The target is the transcriptional repressor TraM: MELEDANVTKKVELRPLIGLTRGLPPTDLETITIDAIRTHRRLVEKADELFQALPETYKTGQACGGPQHIRYIEASIEMHAQMSALNTLYSILGFIPKVVVN

The starting binder is a nanobody (VHH): EVQLVESGGGVVQPGGSLRLSCAASGFTFSFYIMSWVRQAPGKGPEWVSSIQEDGDATLYADSVKGRFTISRDNSKNTLYLQMNSLRPEDTALYYCARDRYGQSVETVDVSSQGTLVTVSS

Here is the predicted structure of the unmutated complex.
Amino acid sequence: MELEDANVTKKVELRPLIGLTRGLPPTDLETITIDAIRTHRRLVEKADELFQALPETYKTGQACGGPQHIRYIEASIEMHAQMSALNTLYSILGFIPKVVVN
Amino acid sequence: EVQLVESGGGVVQPGGSLRLSCAASGFTFSFYIMSWVRQAPGKGPEWVSSIQEDGDATLYADSVKGRFTISRDNSKNTLYLQMNSLRPEDTALYYCARDRYGQSVETVDVSSQGTLVTVSS
Repeated sequence: MELEDANVTKKVELRPLIGLTRGLPPTDLETITIDAIRTHRRLVEKADELFQALPETYKTGQACGGPQHIRYIEASIEMHAQMSALNTLYSILGFIPKVVVN
Repeated sequence: EVQLVESGGGVVQPGGSLRLSCAASGFTFSFYIMSWVRQAPGKGPEWVSSIQEDGDATLYADSVKGRFTISRDNSKNTLYLQMNSLRPEDTALYYCARDRYGQSVETVDVSSQGTLVTVSS
């Protein structure tokens, strides 16, 4: 029973999206992907803001737990889940669509 | 106190190679899309390449596609640009940048000071 190779990074995919999006016009799939990109950006900013607001002992791992720490962990879960969905959408679409800023 | 500090610039002959590095601090590096941007003398900034948070998706400007490779090491908070088959038109000040969408210079929110790359005979 051998341990997994430490140098291999496992990519997490949200495989149900493959079936869910089958047959969609490319323009609709692009719309969904752009919305997911915007959502992911908001989740990143929320998670990082909550992390930066933690006391220093939490950032260094000297302390853990409590409501503030839970809020950060929950935001981080949302962010990583959204990233997995987004990576799968990129694979299905075949490119990263342009997001208009303004 | 977001900081991006790049290194690896220099003078190289056409056809040569350079590897740029960028060390990040003051933010959670693995949460953000990172980009390289360059500015040739007397020109506006030009987006060069972007890499997604986990390193799995990369984008390149057409002018560098096939010659440049962007990468990141989230355990070291470091962004890289491997530049091969360099041409005189690649001469520019190169900066690393934190980016909202990784698609153009307009989406950059923080950038470094820059490292000069000169490609000349």

The site is a helical surface of TraM together with the loop near its C-terminus. At the start, binder T28, F31 and Y32 gather around target D48, while binder Y101, Q103 and T107 meet the loop. Numbering runs sequentially along each chain, with no antibody scheme. All structures and binding outcomes here are computational predictions from a model, not measured results. Each design is compared with the reference, the best design so far, which is initially the starting sequence.

The first design makes the replacement Y101R in CDR3, where the tyrosine lies against target I37, R41, V99 and V101. It ranks lower, and the model cannot place the binder reliably. Arginine probably suits this largely nonpolar patch poorly, and it would bring a positive charge near target R41.

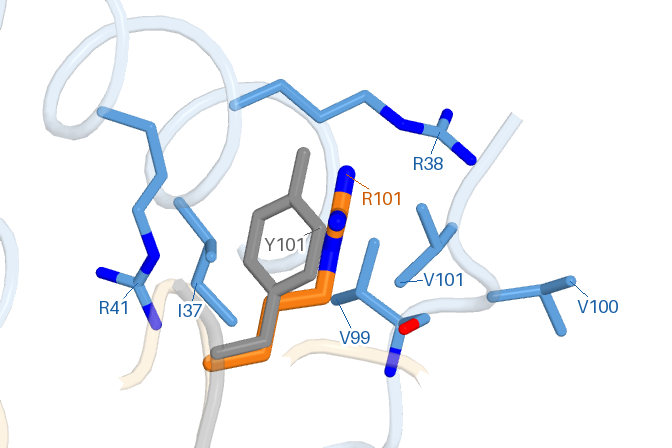
Y101R is shown with the old side chain in gray, the new one in orange, and target I37, R38, R41, V99, V100 and V101 in blue. Each close-up shows one of several predicted models, with close polar atoms joined by dashes; the text goes by what most predictions agree on, which may be fewer bonds.

F27Y adds a hydroxyl to a CDR1 ring that only grazes target D48 and Q52. The ranking is essentially unchanged. Tyrosine stays just as peripheral, so the hydroxyl apparently finds no useful partner.

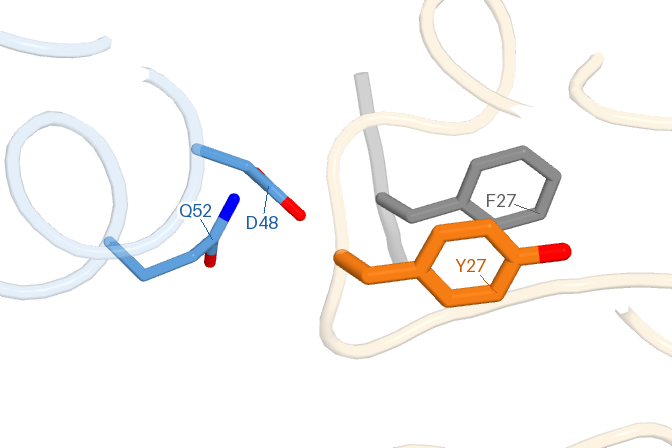
F27Y is shown beside target D48 and Q52.

F27M exchanges the same ring, at the fringe of target D48 and Q52, for a flexible chain. This design ranks about level with the reference. Methionine brushes the same two residues, suggesting that the interface does not depend on an aromatic group here.

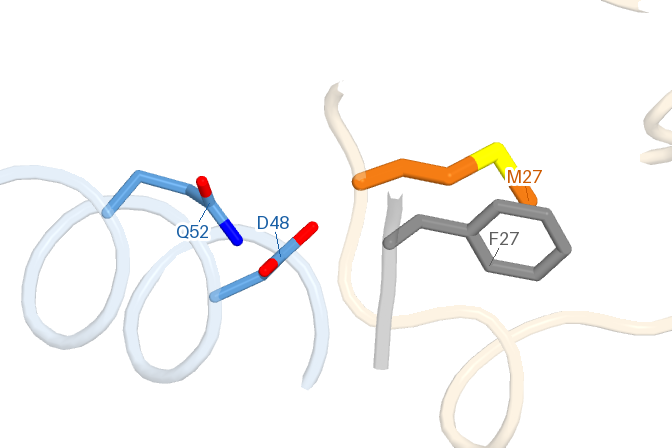
F27M appears with target D48 and Q52.

Y101M puts methionine in place of the tyrosine resting on target I37, R41, V99 and V101. The modelled interaction gets weaker, and no dependable arrangement of the complex emerges. Hydrophobic character alone seems insufficient, perhaps because a flexible chain lacks the ring's broad, rigid face.

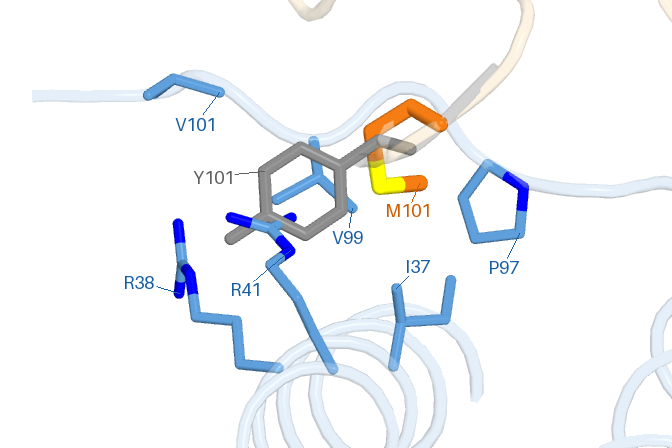
Y101M is drawn among target I37, R38, R41, P97, V99 and V101.

R100L changes a CDR3 residue that forms a backbone hydrogen bond with target R41. Predicted binding holds steady. Leucine keeps that bond, which plausibly explains the tolerance. Elsewhere, binder D56 gains a salt bridge with target K11, without evident net benefit.

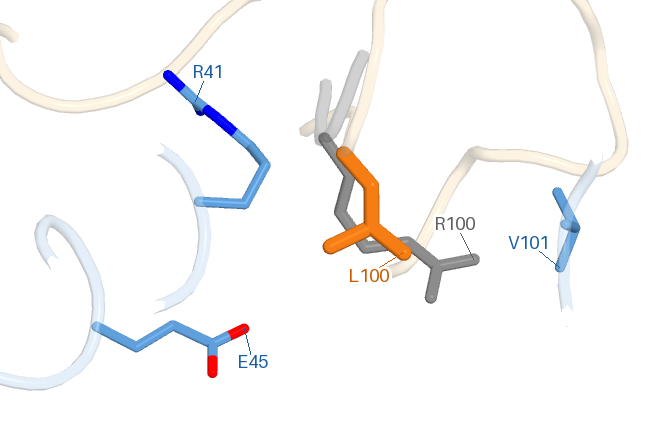
R100L is shown with target R41, E45 and V101.

With Y101S, a small polar residue takes over from the ring contacting target I37, R41, V99 and V101. The design is predicted to bind more weakly. Its placement is uncertain, but serine is probably too short to span the helix and loop as tyrosine does.

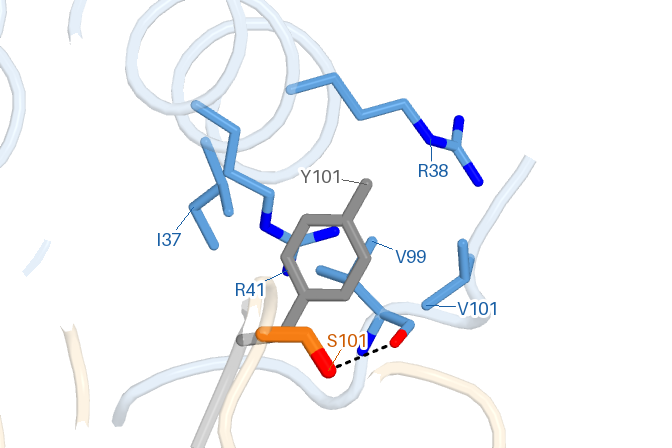
Y101S appears with target I37, R38, R41, V99 and V101.

Y32L alters a CDR1 tyrosine that lies against target V44 and D48 and hydrogen bonds to the latter. It ranks below the reference, with no trustworthy binding geometry. Leucine remains hydrophobic but has neither ring nor hydroxyl, and either loss could matter.

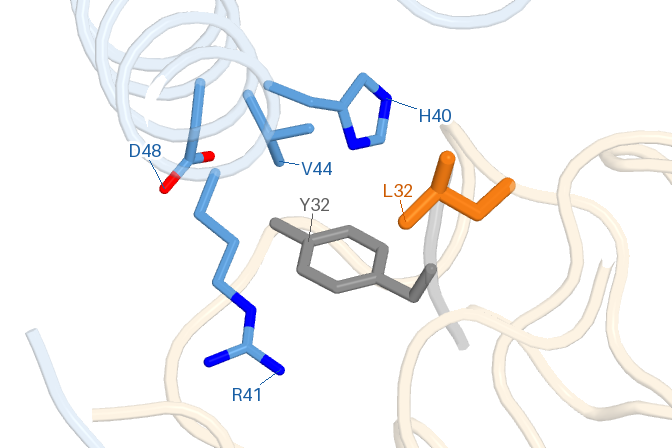
Y32L is shown near target H40, R41, V44 and D48.

Y32V puts a short, branched side chain at the same contact with target V44 and D48. The modelled interaction weakens, and the binder's position is again unresolved. Together, the two aliphatic replacements suggest that this spot needs tyrosine's reach, its hydrogen bond, or both.

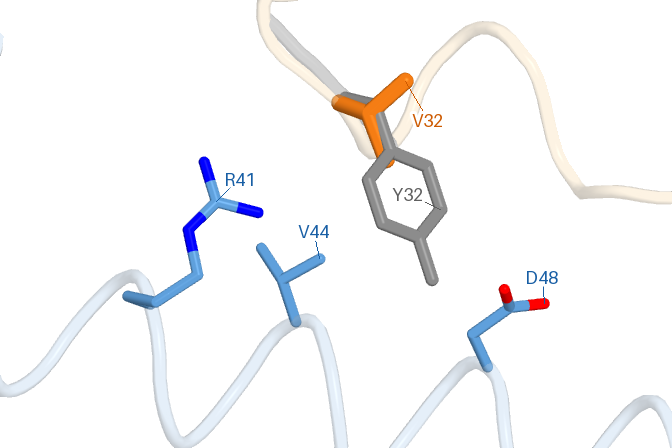
Y32V is laid onto the earlier design's pose, with target R41, V44 and D48.

Q103I replaces a CDR3 glutamine that hydrogen bonds to the backbone of target P97 and V99 and leans against K98. The design ranks lower, and the model settles on no reliable complex. The loop's exposed backbone likely favors a polar partner, which an isoleucine side chain cannot be.

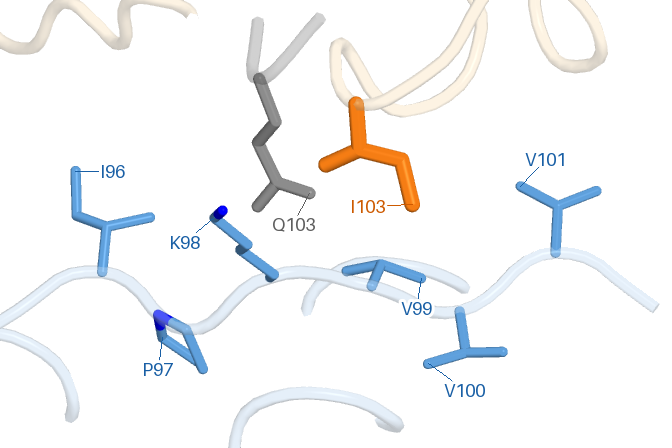
Q103I is drawn along the target loop from I96 to V101.

F31N substitutes a small amide for the CDR1 ring that meets target V44, A47, D48 and M79. Weaker binding is predicted. No firm pose is available to inspect, but asparagine would presumably leave much of this mostly nonpolar surface uncovered.

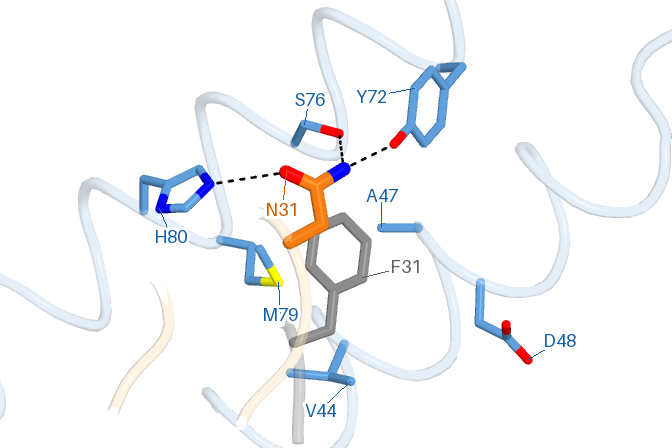
F31N is shown with target V44, A47, D48, Y72, S76, M79 and H80.

In CDR2, D56P replaces an aspartate that touches target K11. The ranking hardly moves. Proline has no persistent contact with TraM, so the contact with K11 appears dispensable.

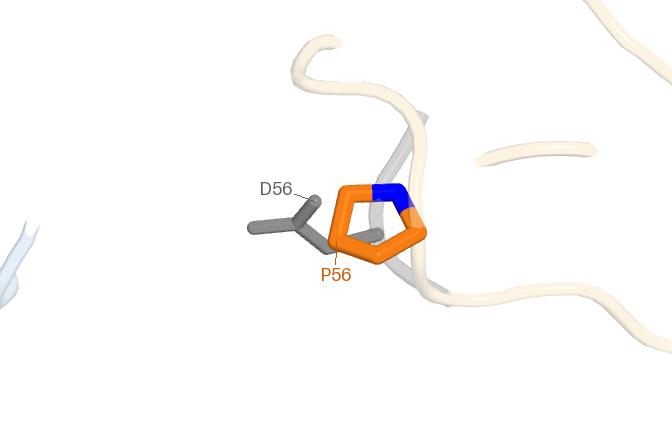
D56P is shown with the old binder laid onto the new pose and no target residue close enough to draw.

D54Q removes a charge from a CDR2 position with no lasting target contact. The result is about even with the reference. Glutamine also stays clear of TraM, and a salt bridge between binder D56 and target K11 again appears without lifting the rank.

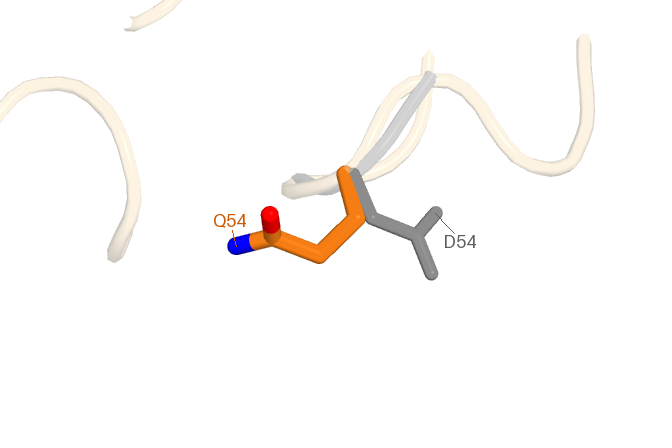
D54Q is shown with the old binder overlaid on the new pose and no target residue within drawing range.

A57W puts a large aromatic side chain on CDR2, where alanine makes no regular contact with the target. This design ranks far higher and becomes the reference. Tryptophan lies against target Y90 and I96, probably burying nonpolar surface that alanine cannot reach. Elsewhere, binder Q52 gains contact with target M83 and a hydrogen bond to N87, and binder Y101 now meets target R38. Binder Q103 loses its hydrogen bond to the backbone of target V99.

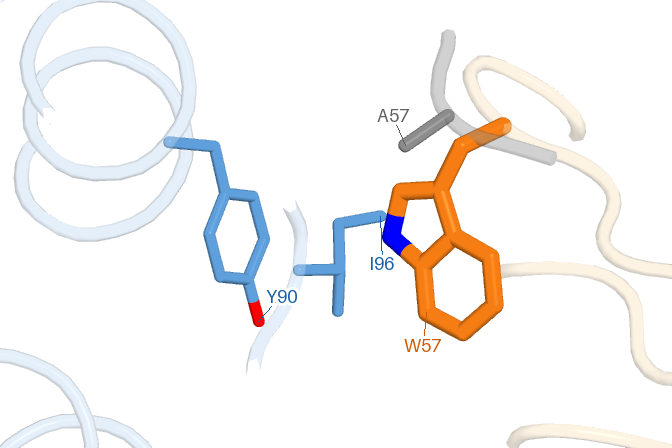
A57W appears beside target Y90 and I96.

W57F shrinks the ring system that now covers target Y90 and I96. The modelled interaction gets much weaker, so W57 stays. Phenylalanine holds target I96 but loses Y90, and binder Q52 gives up its contacts with target M83 and N87. The larger indole seems necessary to cover the whole patch.

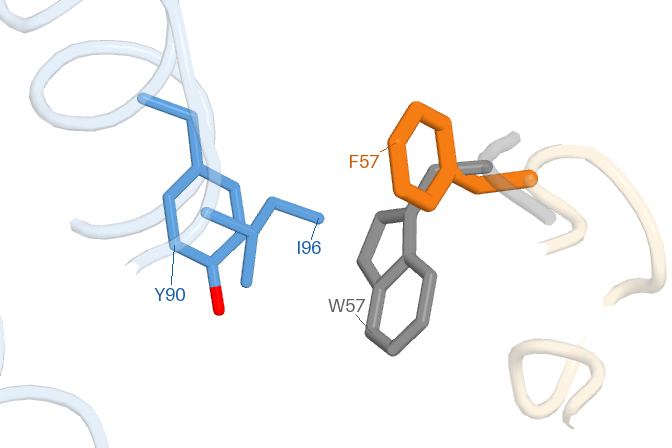
W57F is drawn with target Y90 and I96.

L59D introduces a charge at a nearby leucine that also rests against target I96. The design ranks far lower. Aspartate makes no stable contact, likely because a carboxylate is costly to bury against isoleucine. Binder Q52 shifts from target M83 and N87 to I96, binder Y101 loses target R38, and binder Q103 regains its bond to the backbone of target V99.

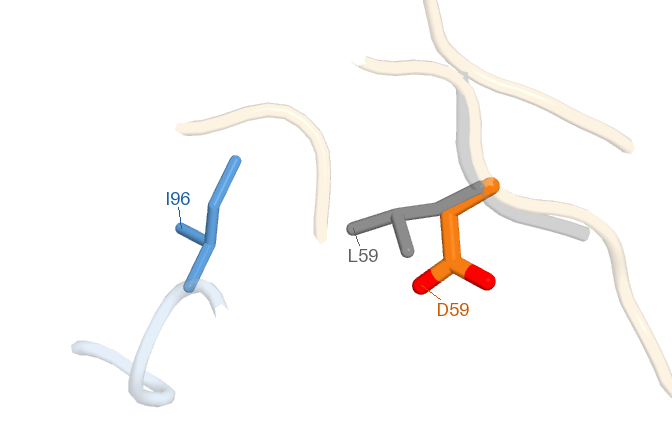
L59D is shown next to target I96.

D54S places serine at the CDR2 aspartate that has no steady partner on TraM. It is predicted to bind more tightly and is carried forward with W57 as the new reference. Serine has no steady partner either. Binder F31 loses target V44, binder Q52 loses target M83, and binder D109 approaches the like charge of target E45, so the contacts do not explain the gain. Charge removal alone is a doubtful explanation, since D54Q makes no difference, although that design lacks W57.

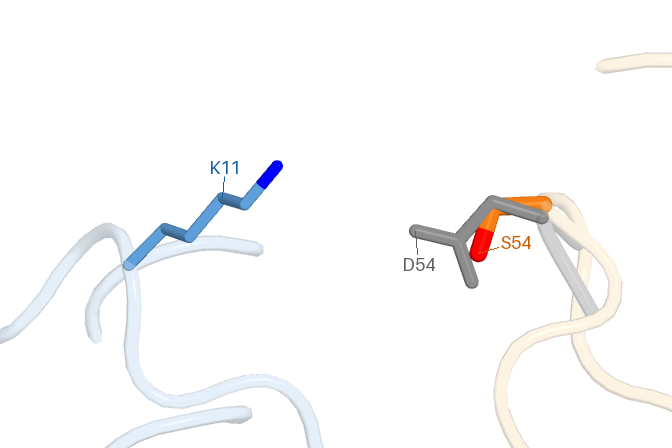
D54S appears with target K11.

Y101F removes only the hydroxyl from the ring now touching target I37, R38, R41, V99 and V101. The design ranks lower. Phenylalanine keeps these contacts except R38, and binder D109 is no longer close to target E45. The hydroxyl may help the side chain reach R38, and an aromatic ring alone evidently does not match tyrosine.

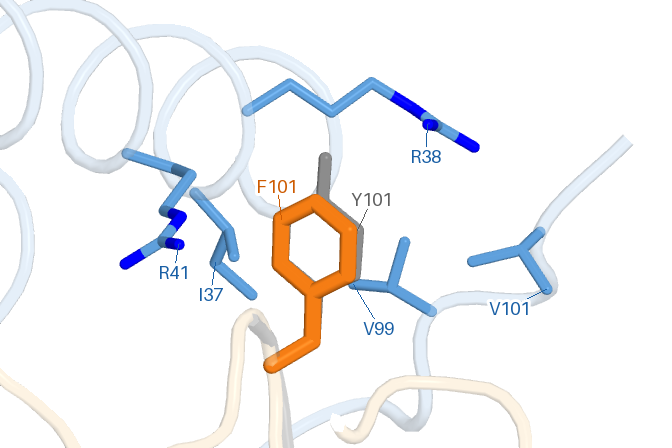
Y101F is shown among target I37, R38, R41, V99 and V101.

E53A trims a CDR2 glutamate that only skims target H40 and M83. The modelled interaction gets stronger, and this design becomes the reference. Alanine makes no sustained contact. The benefit may come from removing a charge that lacks a good partner at the edge of the interface, though the contacts do not establish this.

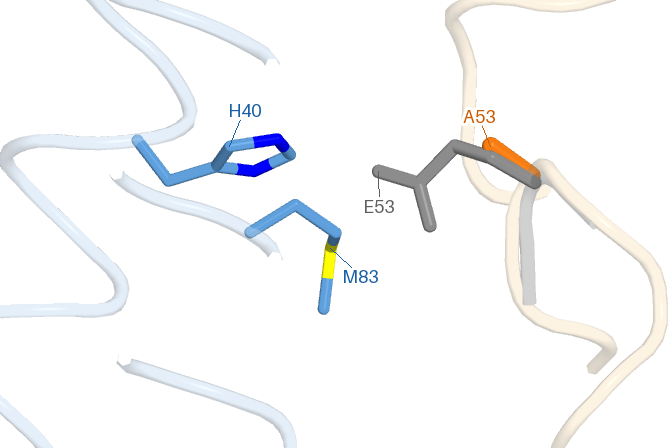
E53A is drawn near target H40 and M83.

Q103D shortens and charges the glutamine that, in this reference, hydrogen bonds to the backbone of target I96 and lies along K98. It is predicted to bind more weakly. Aspartate still touches K98 but loses the hydrogen bond, and binder L59 loses contact with target I96. As with Q103I, the likely problem is the loss of a long side chain able to donate a hydrogen bond.

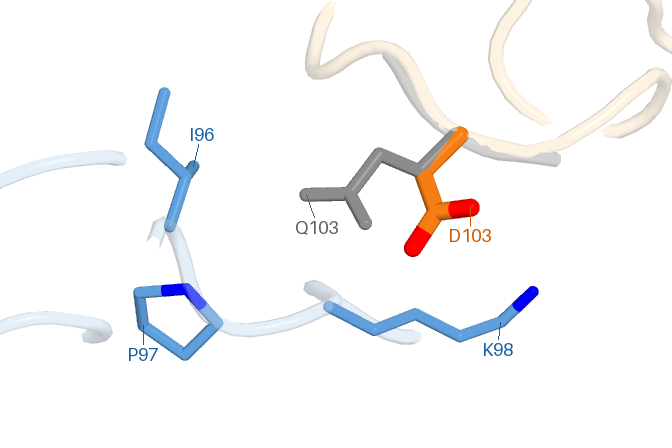
Q103D is shown with target I96, P97 and K98.

The best design overall carries E53A, D54S and A57W, and ranks far higher than the start: EVQLVESGGGVVQPGGSLRLSCAASGFTFSFYIMSWVRQAPGKGPEWVSSIQASGDWTLYADSVKGRFTISRDNSKNTLYLQMNSLRPEDTALYYCARDRYGQSVETVDVSSQGTLVTVSS

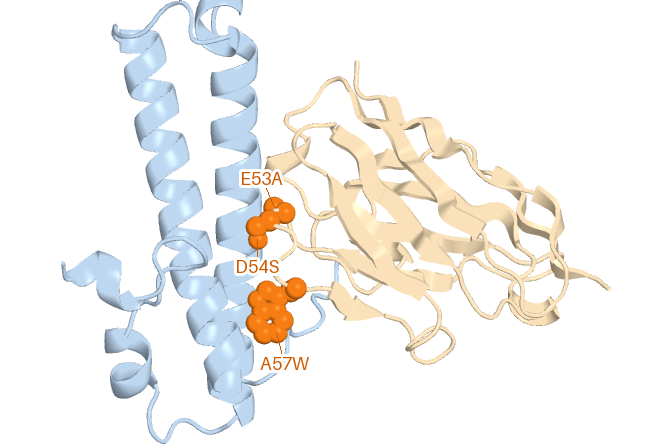
The whole final complex is shown with the target in pale blue, the binder in pale orange, and the side chains that differ from the start as orange spheres.

In this confidently modelled interface, aromatic side chains cover several patches of TraM. The predictions favor binder F31 against target A47, D48 and M79, and binder Y32 against target R41 and V44 with a hydrogen bond to D48. At binder position 101 they favor tyrosine, spanning target I37, R38, R41, V99 and V101, over every alternative tried. Target Y90 and I96 are best served by tryptophan at binder position 57, with a nonpolar L59 alongside and Q103 bonding to the loop backbone. Binder T28 also hydrogen bonds to target D48 and Q52, and binder D109 forms a salt bridge with target R41, but no replacement tests their contribution.

Around these contacts, the predictions favor small, uncharged residues at binder positions 53 and 54, and tolerate the replacements tried at 27, 56 and 100. They argue against shrinking or removing the aromatic side chains at 31, 32, 57 and 101, putting an acidic residue at 59, or giving up the glutamine amide at 103.